# Minibinder variants against a DUF2911 domain-containing protein

The target is a DUF2911 domain-containing protein from Flavobacteriaceae.

Target sequence: MRKLKTSVRWASLFTLTILFSMCSLAQKSPYKSVKGKVADASIEITYNSPSMRGREIFGGLVTYDKVWRAGANMATTFTTDKDITVGGEKLSAGTYALFFVPSKGDWTVIFNSNHGRSGSSVEGLTLTEYDKENKSTDVLRVKASPKKASQAKEQLTYTITNDGFTMEWANVALPVAID

Starting binder: DEEKEHFEKIIKKLEKIIKMIESGKLDKMSLEELKKVSKYHNKLTEDFSKNFKDFKAMERFSVVFDTIDDLIEKKQ

This is the structural model for those sequences.
């Protein structure tokens, strides 16, 4: 049985190569992937990495107490190949959409099994609004405490460490513990 | 097979959007029409990302997204 996702790249590369030669506009939010190991699990986070570009981010571009796609364009994706514990709660192996609800206090971190979707489907919703269409696939919500970054990060960056992962953008660093 | 046909259908649809960009057709659209194109592109990207894992292709979908978004911003 063969489900080789790369097996169809011949037509994809030719068509998309022509696109890149004709569409050379600057990419505002580069598509990135970061990989690492935590608690013997292999973790991958894929995201579009927006830049501040002189904007006020948290409390401006990204509204407090509203769901945020934790990136740009497509919803950020979190993948683990083993069951893990996130913020004291279990998360099964799989791929999830990762959302945040920024707050002046602790942030809410949301893992939703309906991944591979535009962030516009959830961005700017209150949790009450989000729940109407998204609660049924919402597998985990945990709290994380933001820290003030020592230096402003122009580009949103995810890093994976032995203790979990951290989102950094502007003057915020949000470590999310994984055991 | 069915995966190849599905892949090619998605790529052909993306190619139509690219041709609309190249011809300047999107530049002439209203804000509301551009938002409809953006929503269509988002659904196409979702279909691709749920069925295929191809980092380079996803980069290209992101470039088209940014291009459409820039056009929307210019009209706001």
């Amino acid at each position: 049985m063969r489900k080789l996702k790369t097996s169809v790249r011949w037509a994809s590369l030719f068509t998309l190569t022509i696109l890149f030669s004709m569409c050379s506009l600057a990419q505002k939010s580069p598509y990135k992937s970061v990989k690492g190991k935590v608690a013997d699990a292999s973790i991958e986070i894929t995201y579009n990495s927006p830049s501040m570009r002189g904007r006020e981010i948290f409390g401006g571009l990204v509204t407090y107490d509203k769901v945020w796609r934790a990136g740009a364009n497509m919803a950020t994706t979190f993948t683990t190949d083993k069951d893990i514990t996130v913020g004291g709660e279990k998360l099964s192996a799989g791929t999830y959409a990762l959302f945040f609800v920024p707050s002046k206090g602790d942030w809410t971190v949301i893992f939703n099994s309906n991944h591979g979707r535009s962030g516009s489907s959830v961005e700017g919703l209150t949790l009450t609004e989000y729940d109407k269409e998204n609660k049924s696939t919402d597998v985990l919500r945990v709290k994380a405490s933001p820290k003030k970054a020592s230096q402003a990060k122009e580009q949103l960056t995810y890093t994976i460490t032995n203790d979990g992962f951290t989102m950094e953008w502007a003057n915020v660093a949000l470590p999310v513990a994984i055991d | 097979d069915e995966e190849k046909e599905h892949f090619e259908k998605i790529i052909k649809k993306l190619e139509k959007i690219i041709k609309m960009i190249e011809s300047g057709k999107l530049d002439k659209m209203s804000l509301e029409e551009l938002k409809k194109v953006s929503k269509y592109h988002n659904k196409l990207t979702e279909d691709f990302s749920k069925n295929f894992k191809d980092f380079k292709a996803m980069e290209r979908f992101s470039v088209v997204f940014d291009t459409i978004d820039d056009l929307i911003e210019k009209k706001q």

All structures here are predicted, and every binding outcome is inferred from them rather than measured.

## The target's strands and loops, and the interface margins

What does p.Phe55Lys do in the binder's third helix?

It is predicted to weaken binding, so the starting design remains the current lead. Phe55 rests against a target strand at Tyr31, Lys32 and Ser33, whereas the lysine variant cannot be placed reliably. A flexible, charged chain is probably a poor substitute for the flat ring.

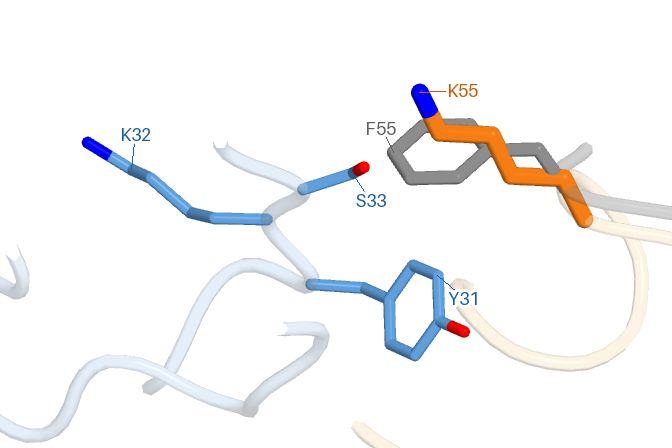
The site of p.Phe55Lys, with the old side chain gray, the new one orange, and target Tyr31, Lys32 and Ser33 blue. Throughout, dashed lines are the polar contacts of just the one model drawn; the text counts only contacts that most of the models share.

How does p.Phe65Met fare, further along that helix?

Predicted affinity increases, and the replacement is kept. Both side chains lie against Asn73 in a target loop, but binder Glu46 now reaches target Met74, and binder Lys50 hydrogen-bonds to the backbone of target His115. Removing the rigid ring may let these surfaces settle together.

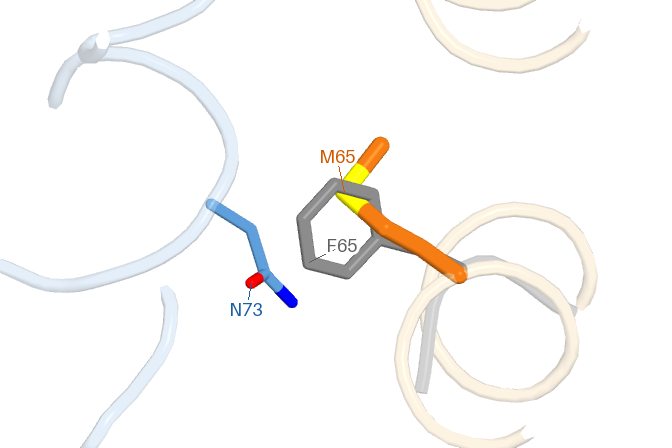
The p.Phe65Met replacement beside target Asn73.

What follows from p.Asn42Ile in the second helix?

This variant is predicted to bind far better and becomes the current lead. Either residue only grazes target Ser118, so the contacts do not explain the gain. Isoleucine generally suits a helix better than asparagine, which might steady the binder.

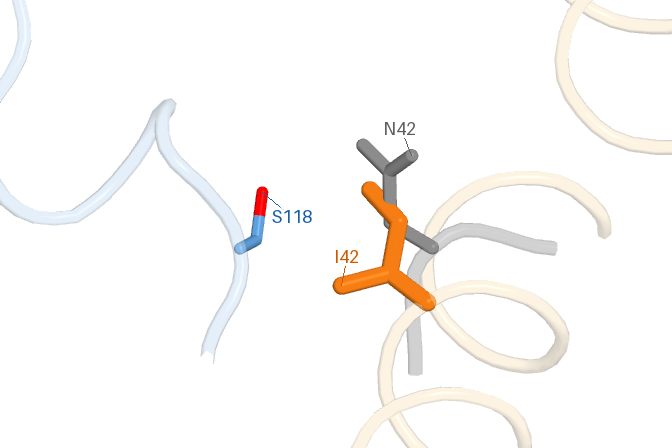
The p.Asn42Ile replacement with target Ser118.

Does p.Glu15Tyr in the first helix matter?

Predicted binding is about the same, and Glu15 stays. Neither side chain holds a lasting contact with the target. A hydrogen bond appears between binder Lys50 and the backbone of target Gly116, without evident benefit.

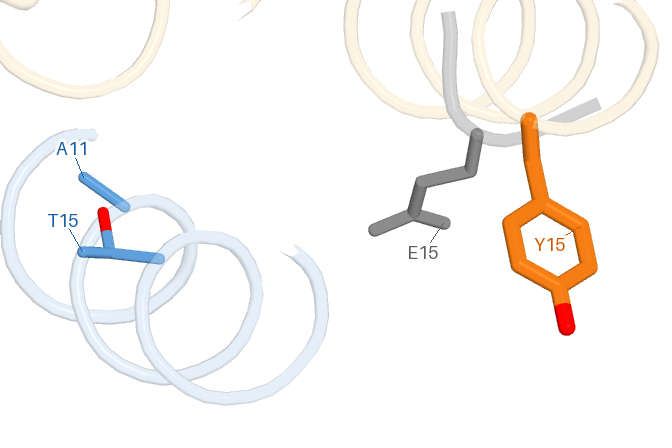
The p.Glu15Tyr replacement with target Ala11 and Thr15.

## Along the binder's third helix

What happens with p.Ser62Lys?

It underperforms badly in silico and is dropped. Ser62 hydrogen-bonds to Asn48 on a target strand, while the lysine variant has no dependable binding arrangement. The site may lack room for a long, charged side chain.

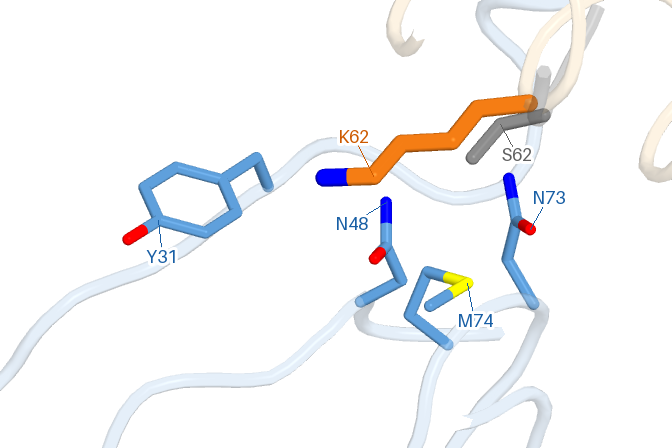
The p.Ser62Lys replacement with target Tyr31, Asn48, Asn73 and Met74.

How does p.Met65Ser compare with the current lead?

It is predicted to be harmless but no help, so Met65 is retained. Serine only brushes target Asn73, against which methionine packs. Since the two perform alike, the earlier gain here may owe more to losing phenylalanine than to methionine's own packing.

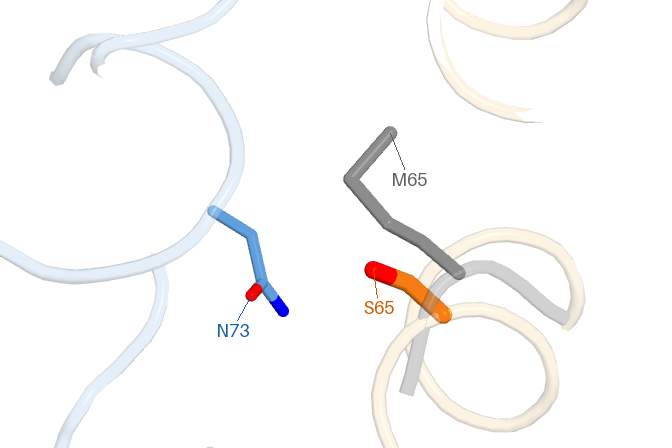
Target Asn73 and the p.Met65Ser replacement.

What is the effect of p.Phe55Leu?

Predicted affinity decreases sharply, and Phe55 stays. Leucine still meets target Tyr31 and Ser33 but misses Lys32, and binder Glu59 loses its contact with Tyr31. Hydrophobic character alone seems insufficient on this strand.

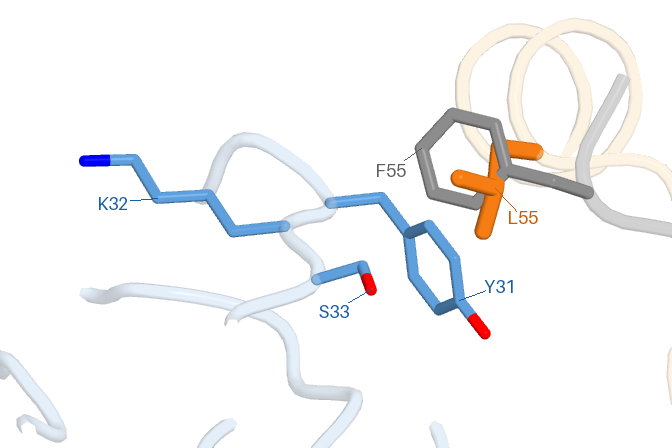
The p.Phe55Leu replacement with target Tyr31, Lys32 and Ser33.

And p.Val63Ser?

It is predicted to strengthen binding and joins the current lead. Valine leans on target Met22, whereas serine sits against target Leu25 and hydrogen-bonds to Gln27 and the backbone of Ala26. Binder Ala57 and Val64 also gain contacts with target Phe14 and Leu25, respectively. The hydroxyl plausibly gives this target loop a polar partner that valine cannot supply.

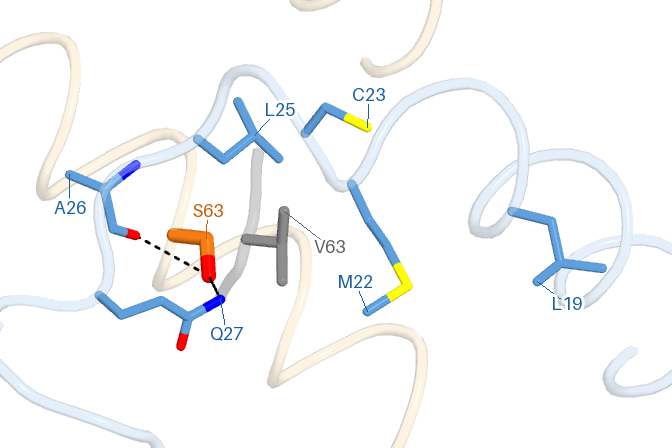
The p.Val63Ser replacement with target Met22, Leu25, Ala26 and Gln27.

What does p.Thr67Asp do, one turn along?

The variant is predicted to bind worse and is set aside. Threonine hydrogen-bonds to the backbone of target Ala26, but aspartate finds no stable partner. The binder shifts: its Ile21 and Ser63 leave target Leu25, and Ser63 loses its own bond to Ala26. This loop may need a hydrogen-bond donor, which a charged aspartate side chain lacks.

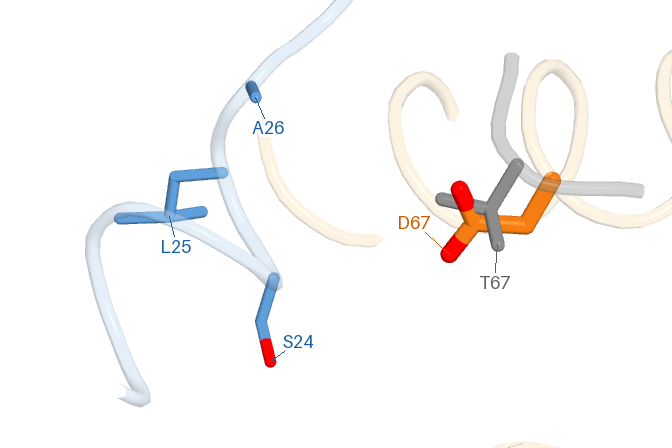
The p.Thr67Asp replacement with target Ser24, Leu25 and Ala26.

## The binder's connecting loop and first two helices

How does p.Asp54Leu fare in the loop before the third helix?

It is predicted to be very harmful and is not kept. Asp54 has no persistent target contact, yet the leucine variant cannot be positioned with confidence. The contacts offer no explanation, although aspartate might help shape the turn that presents binder Phe55.

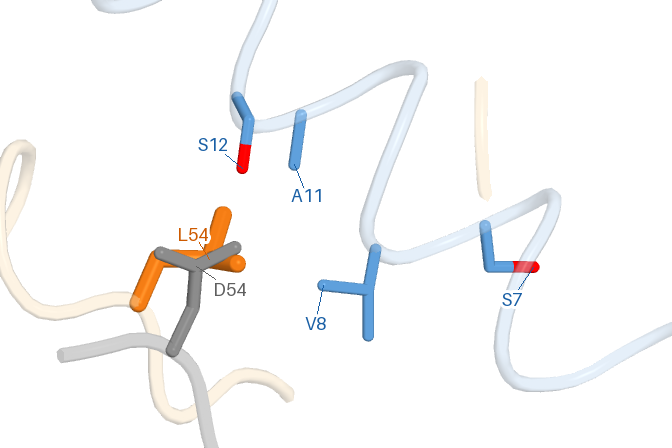
The p.Asp54Leu replacement with target Ser7, Val8, Ala11 and Ser12.

What changes with p.Ile21His in the first helix?

Predicted affinity hardly moves, so Ile21 remains. Packing against target Leu25 gives way to a hydrogen bond with the backbone of target Ser24. Binder Lys50 gains a bond to the backbone of target Gly116, while binder Ile11 and Ala57 lose touch with target Phe14. These changes may roughly cancel.

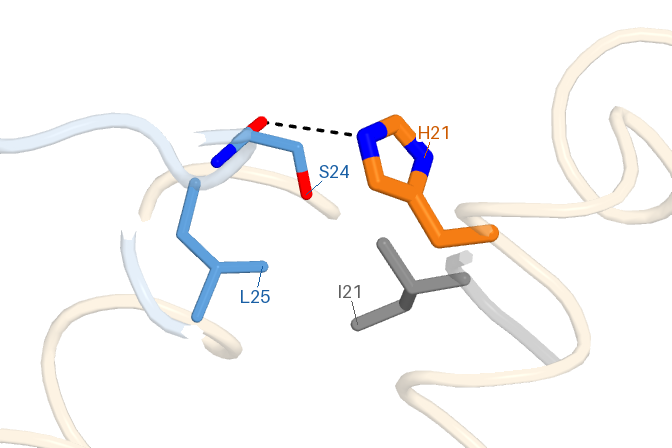
The p.Ile21His replacement with target Ser24 and Leu25.

What does p.Phe55Leu do now that the binder carries Ser63?

It underperforms in silico in this round too, leaving the current lead unchanged. Leucine again keeps target Tyr31 and Ser33 without reaching Lys32, and binder Ala57 parts from target Phe14. The ring's broader reach appears to matter in both backgrounds.

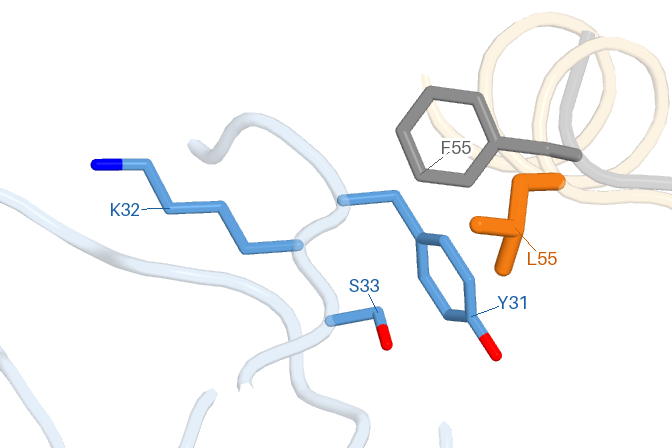
Target Tyr31, Lys32 and Ser33 with the p.Phe55Leu replacement.

What comes of p.Glu46Asp in the second helix?

It is predicted to weaken binding greatly, so Glu46 stays. Both acids pack against target Arg117 and hydrogen-bond to the backbone of Ser118, but only glutamate also reaches target Met74. Binder Ser49 gains a bond to the backbone of target Gly116, while binder Ala57 loses target Phe14. With charge unchanged, the likely issue is the length needed to span two target loops.

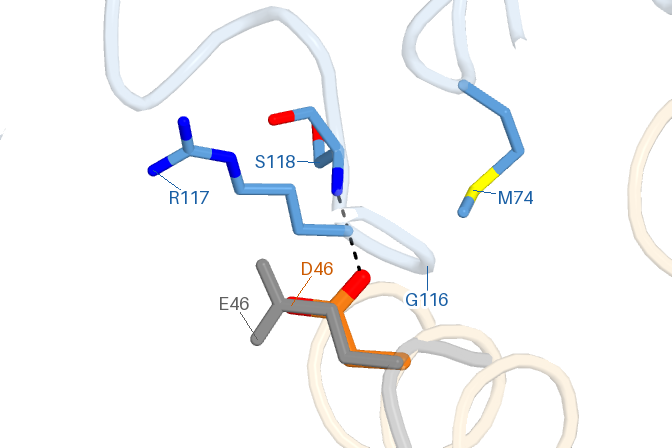
The p.Glu46Asp replacement with target Met74, Gly116, Arg117 and Ser118.

How does p.Leu14Met in the first helix compare?

It is predicted to be neutral and is not carried forward. Methionine reaches target Phe14, where leucine has no consistent contact, and binder Lys50 bonds to the backbone of target Gly116. Added contacts do not necessarily improve a design.

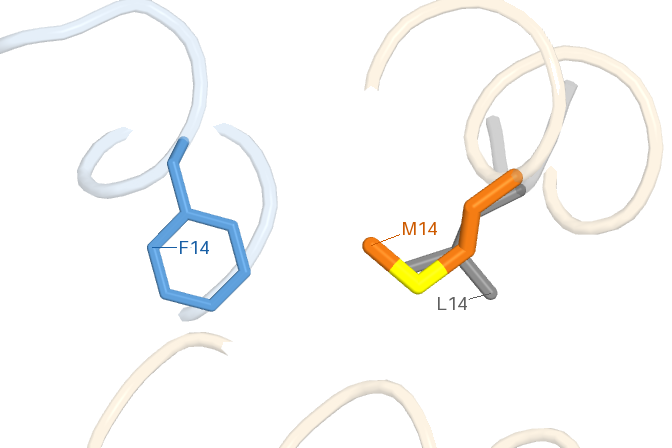
The p.Leu14Met replacement with target Phe14.

What about p.Glu46Leu?

This variant is predicted to bind far worse and is discarded. Glutamate engages target Met74, Arg117 and Ser118, but leucine yields no trustworthy model of the complex. Together with the aspartate result, this suggests that the position needs both reach and a polar tip.

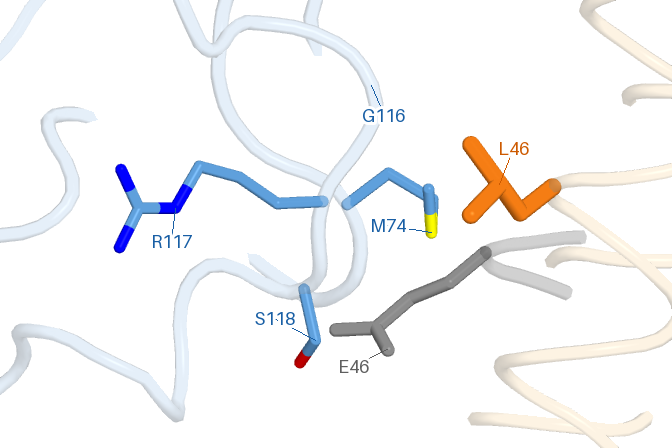
The p.Glu46Leu replacement with target Met74, Gly116, Arg117 and Ser118.

How does the neighbouring p.Thr45Tyr fare?

Predicted affinity decreases, and Thr45 is retained. Both residues contact target Met74, and the variant even adds hydrogen bonds from binder Glu3 to target Thr6 and from binder Lys50 to the backbone of target Gly116. The contacts leave the decline unexplained, though a bulky ring may fit awkwardly here.

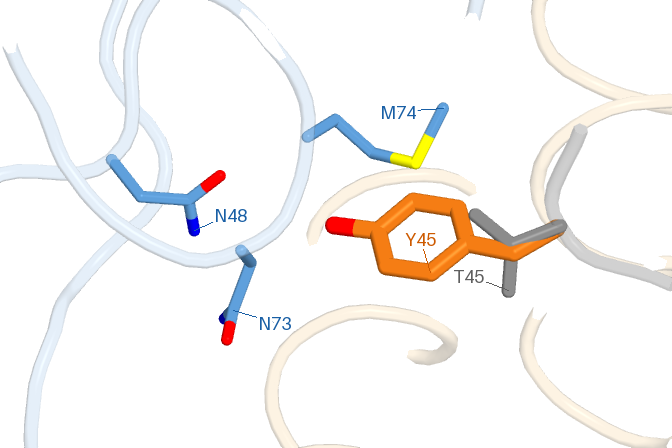
The p.Thr45Tyr replacement with target Asn48, Asn73 and Met74.

## The target strand at Tyr31

What does p.Phe55Val do?

It is predicted to be harmful, and the current lead stands. Valine keeps target Tyr31 but loses Lys32 and Ser33, presumably because it is too short. New contacts from binder Lys50 to the backbone of target Gly116 and from binder Thr67 to target Leu25 do not compensate.

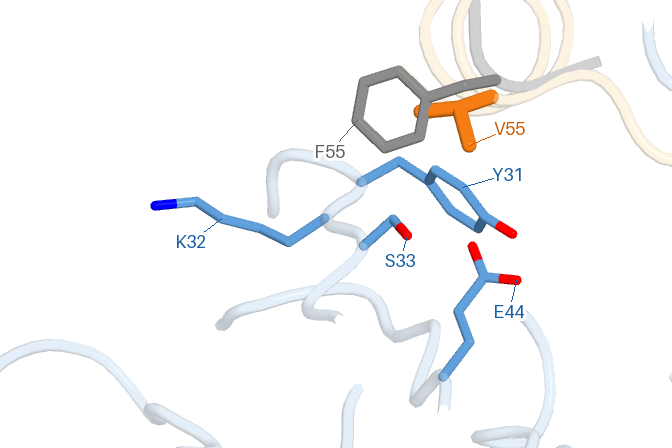
The p.Phe55Val replacement with target Tyr31, Lys32, Ser33 and Glu44.

How does p.Phe55Lys behave in the current lead?

It underperforms by a wide margin in silico and is rejected. Where phenylalanine covers target Tyr31, Lys32 and Ser33, lysine again leaves the binder's placement uncertain. The replacements kept elsewhere apparently cannot make up for the ring.

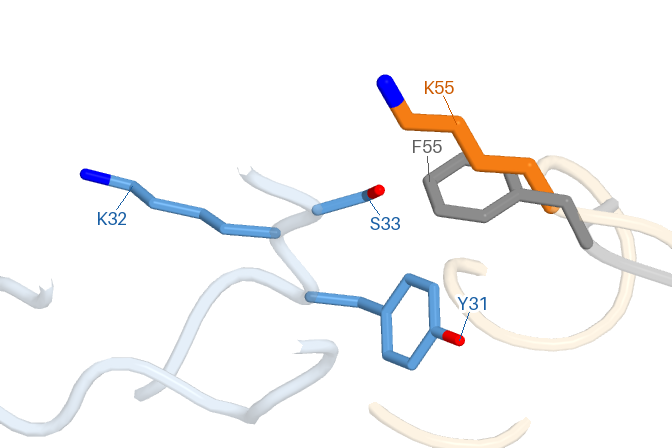
Target Tyr31, Lys32 and Ser33 with the p.Phe55Lys replacement.

## The whole interface

Which design ranks highest?

The variant p.Asn42Ile+p.Val63Ser+p.Phe65Met comes first. It is predicted to bind far better than the starting design, and its interface is modelled with confidence.

Its sequence: DEEKEHFEKIIKKLEKIIKMIESGKLDKMSLEELKKVSKYHIKLTEDFSKNFKDFKAMERFSSVMDTIDDLIEKKQ

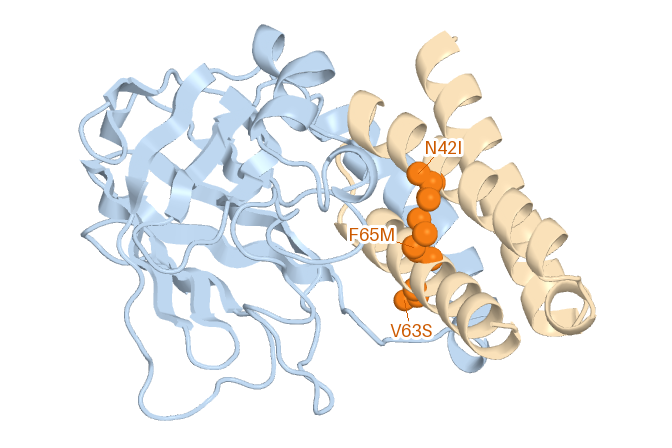
The final complex, with the target pale blue, the binder pale orange, and side chains that differ from the start as orange spheres.

What does this target want from a binder?

The predictions favor phenylalanine at binder position 55, lying across the target strand from Tyr31 to Ser33, and glutamate at 46, spanning target Met74, Arg117 and Ser118. They also favor small hydroxyl side chains on the third helix: Ser62 for target Asn48, and Ser63 and Thr67 for the target loop around Ala26. Isoleucine is preferred at 42, threonine at 45 and aspartate at 54, for less certain reasons, while methionine or serine serves at 65. Modelled salt bridges join binder Lys53 to target Glu44, and binder Asp70 and Glu73 to target Lys28, though no round tests them.

The predictions argue against lysine, leucine or valine at 55, aspartate or leucine at 46, lysine at 62, aspartate at 67, leucine at 54, and the aromatic rings tried at 45 and 65. The first-helix replacements at 14, 15 and 21 make little computed difference.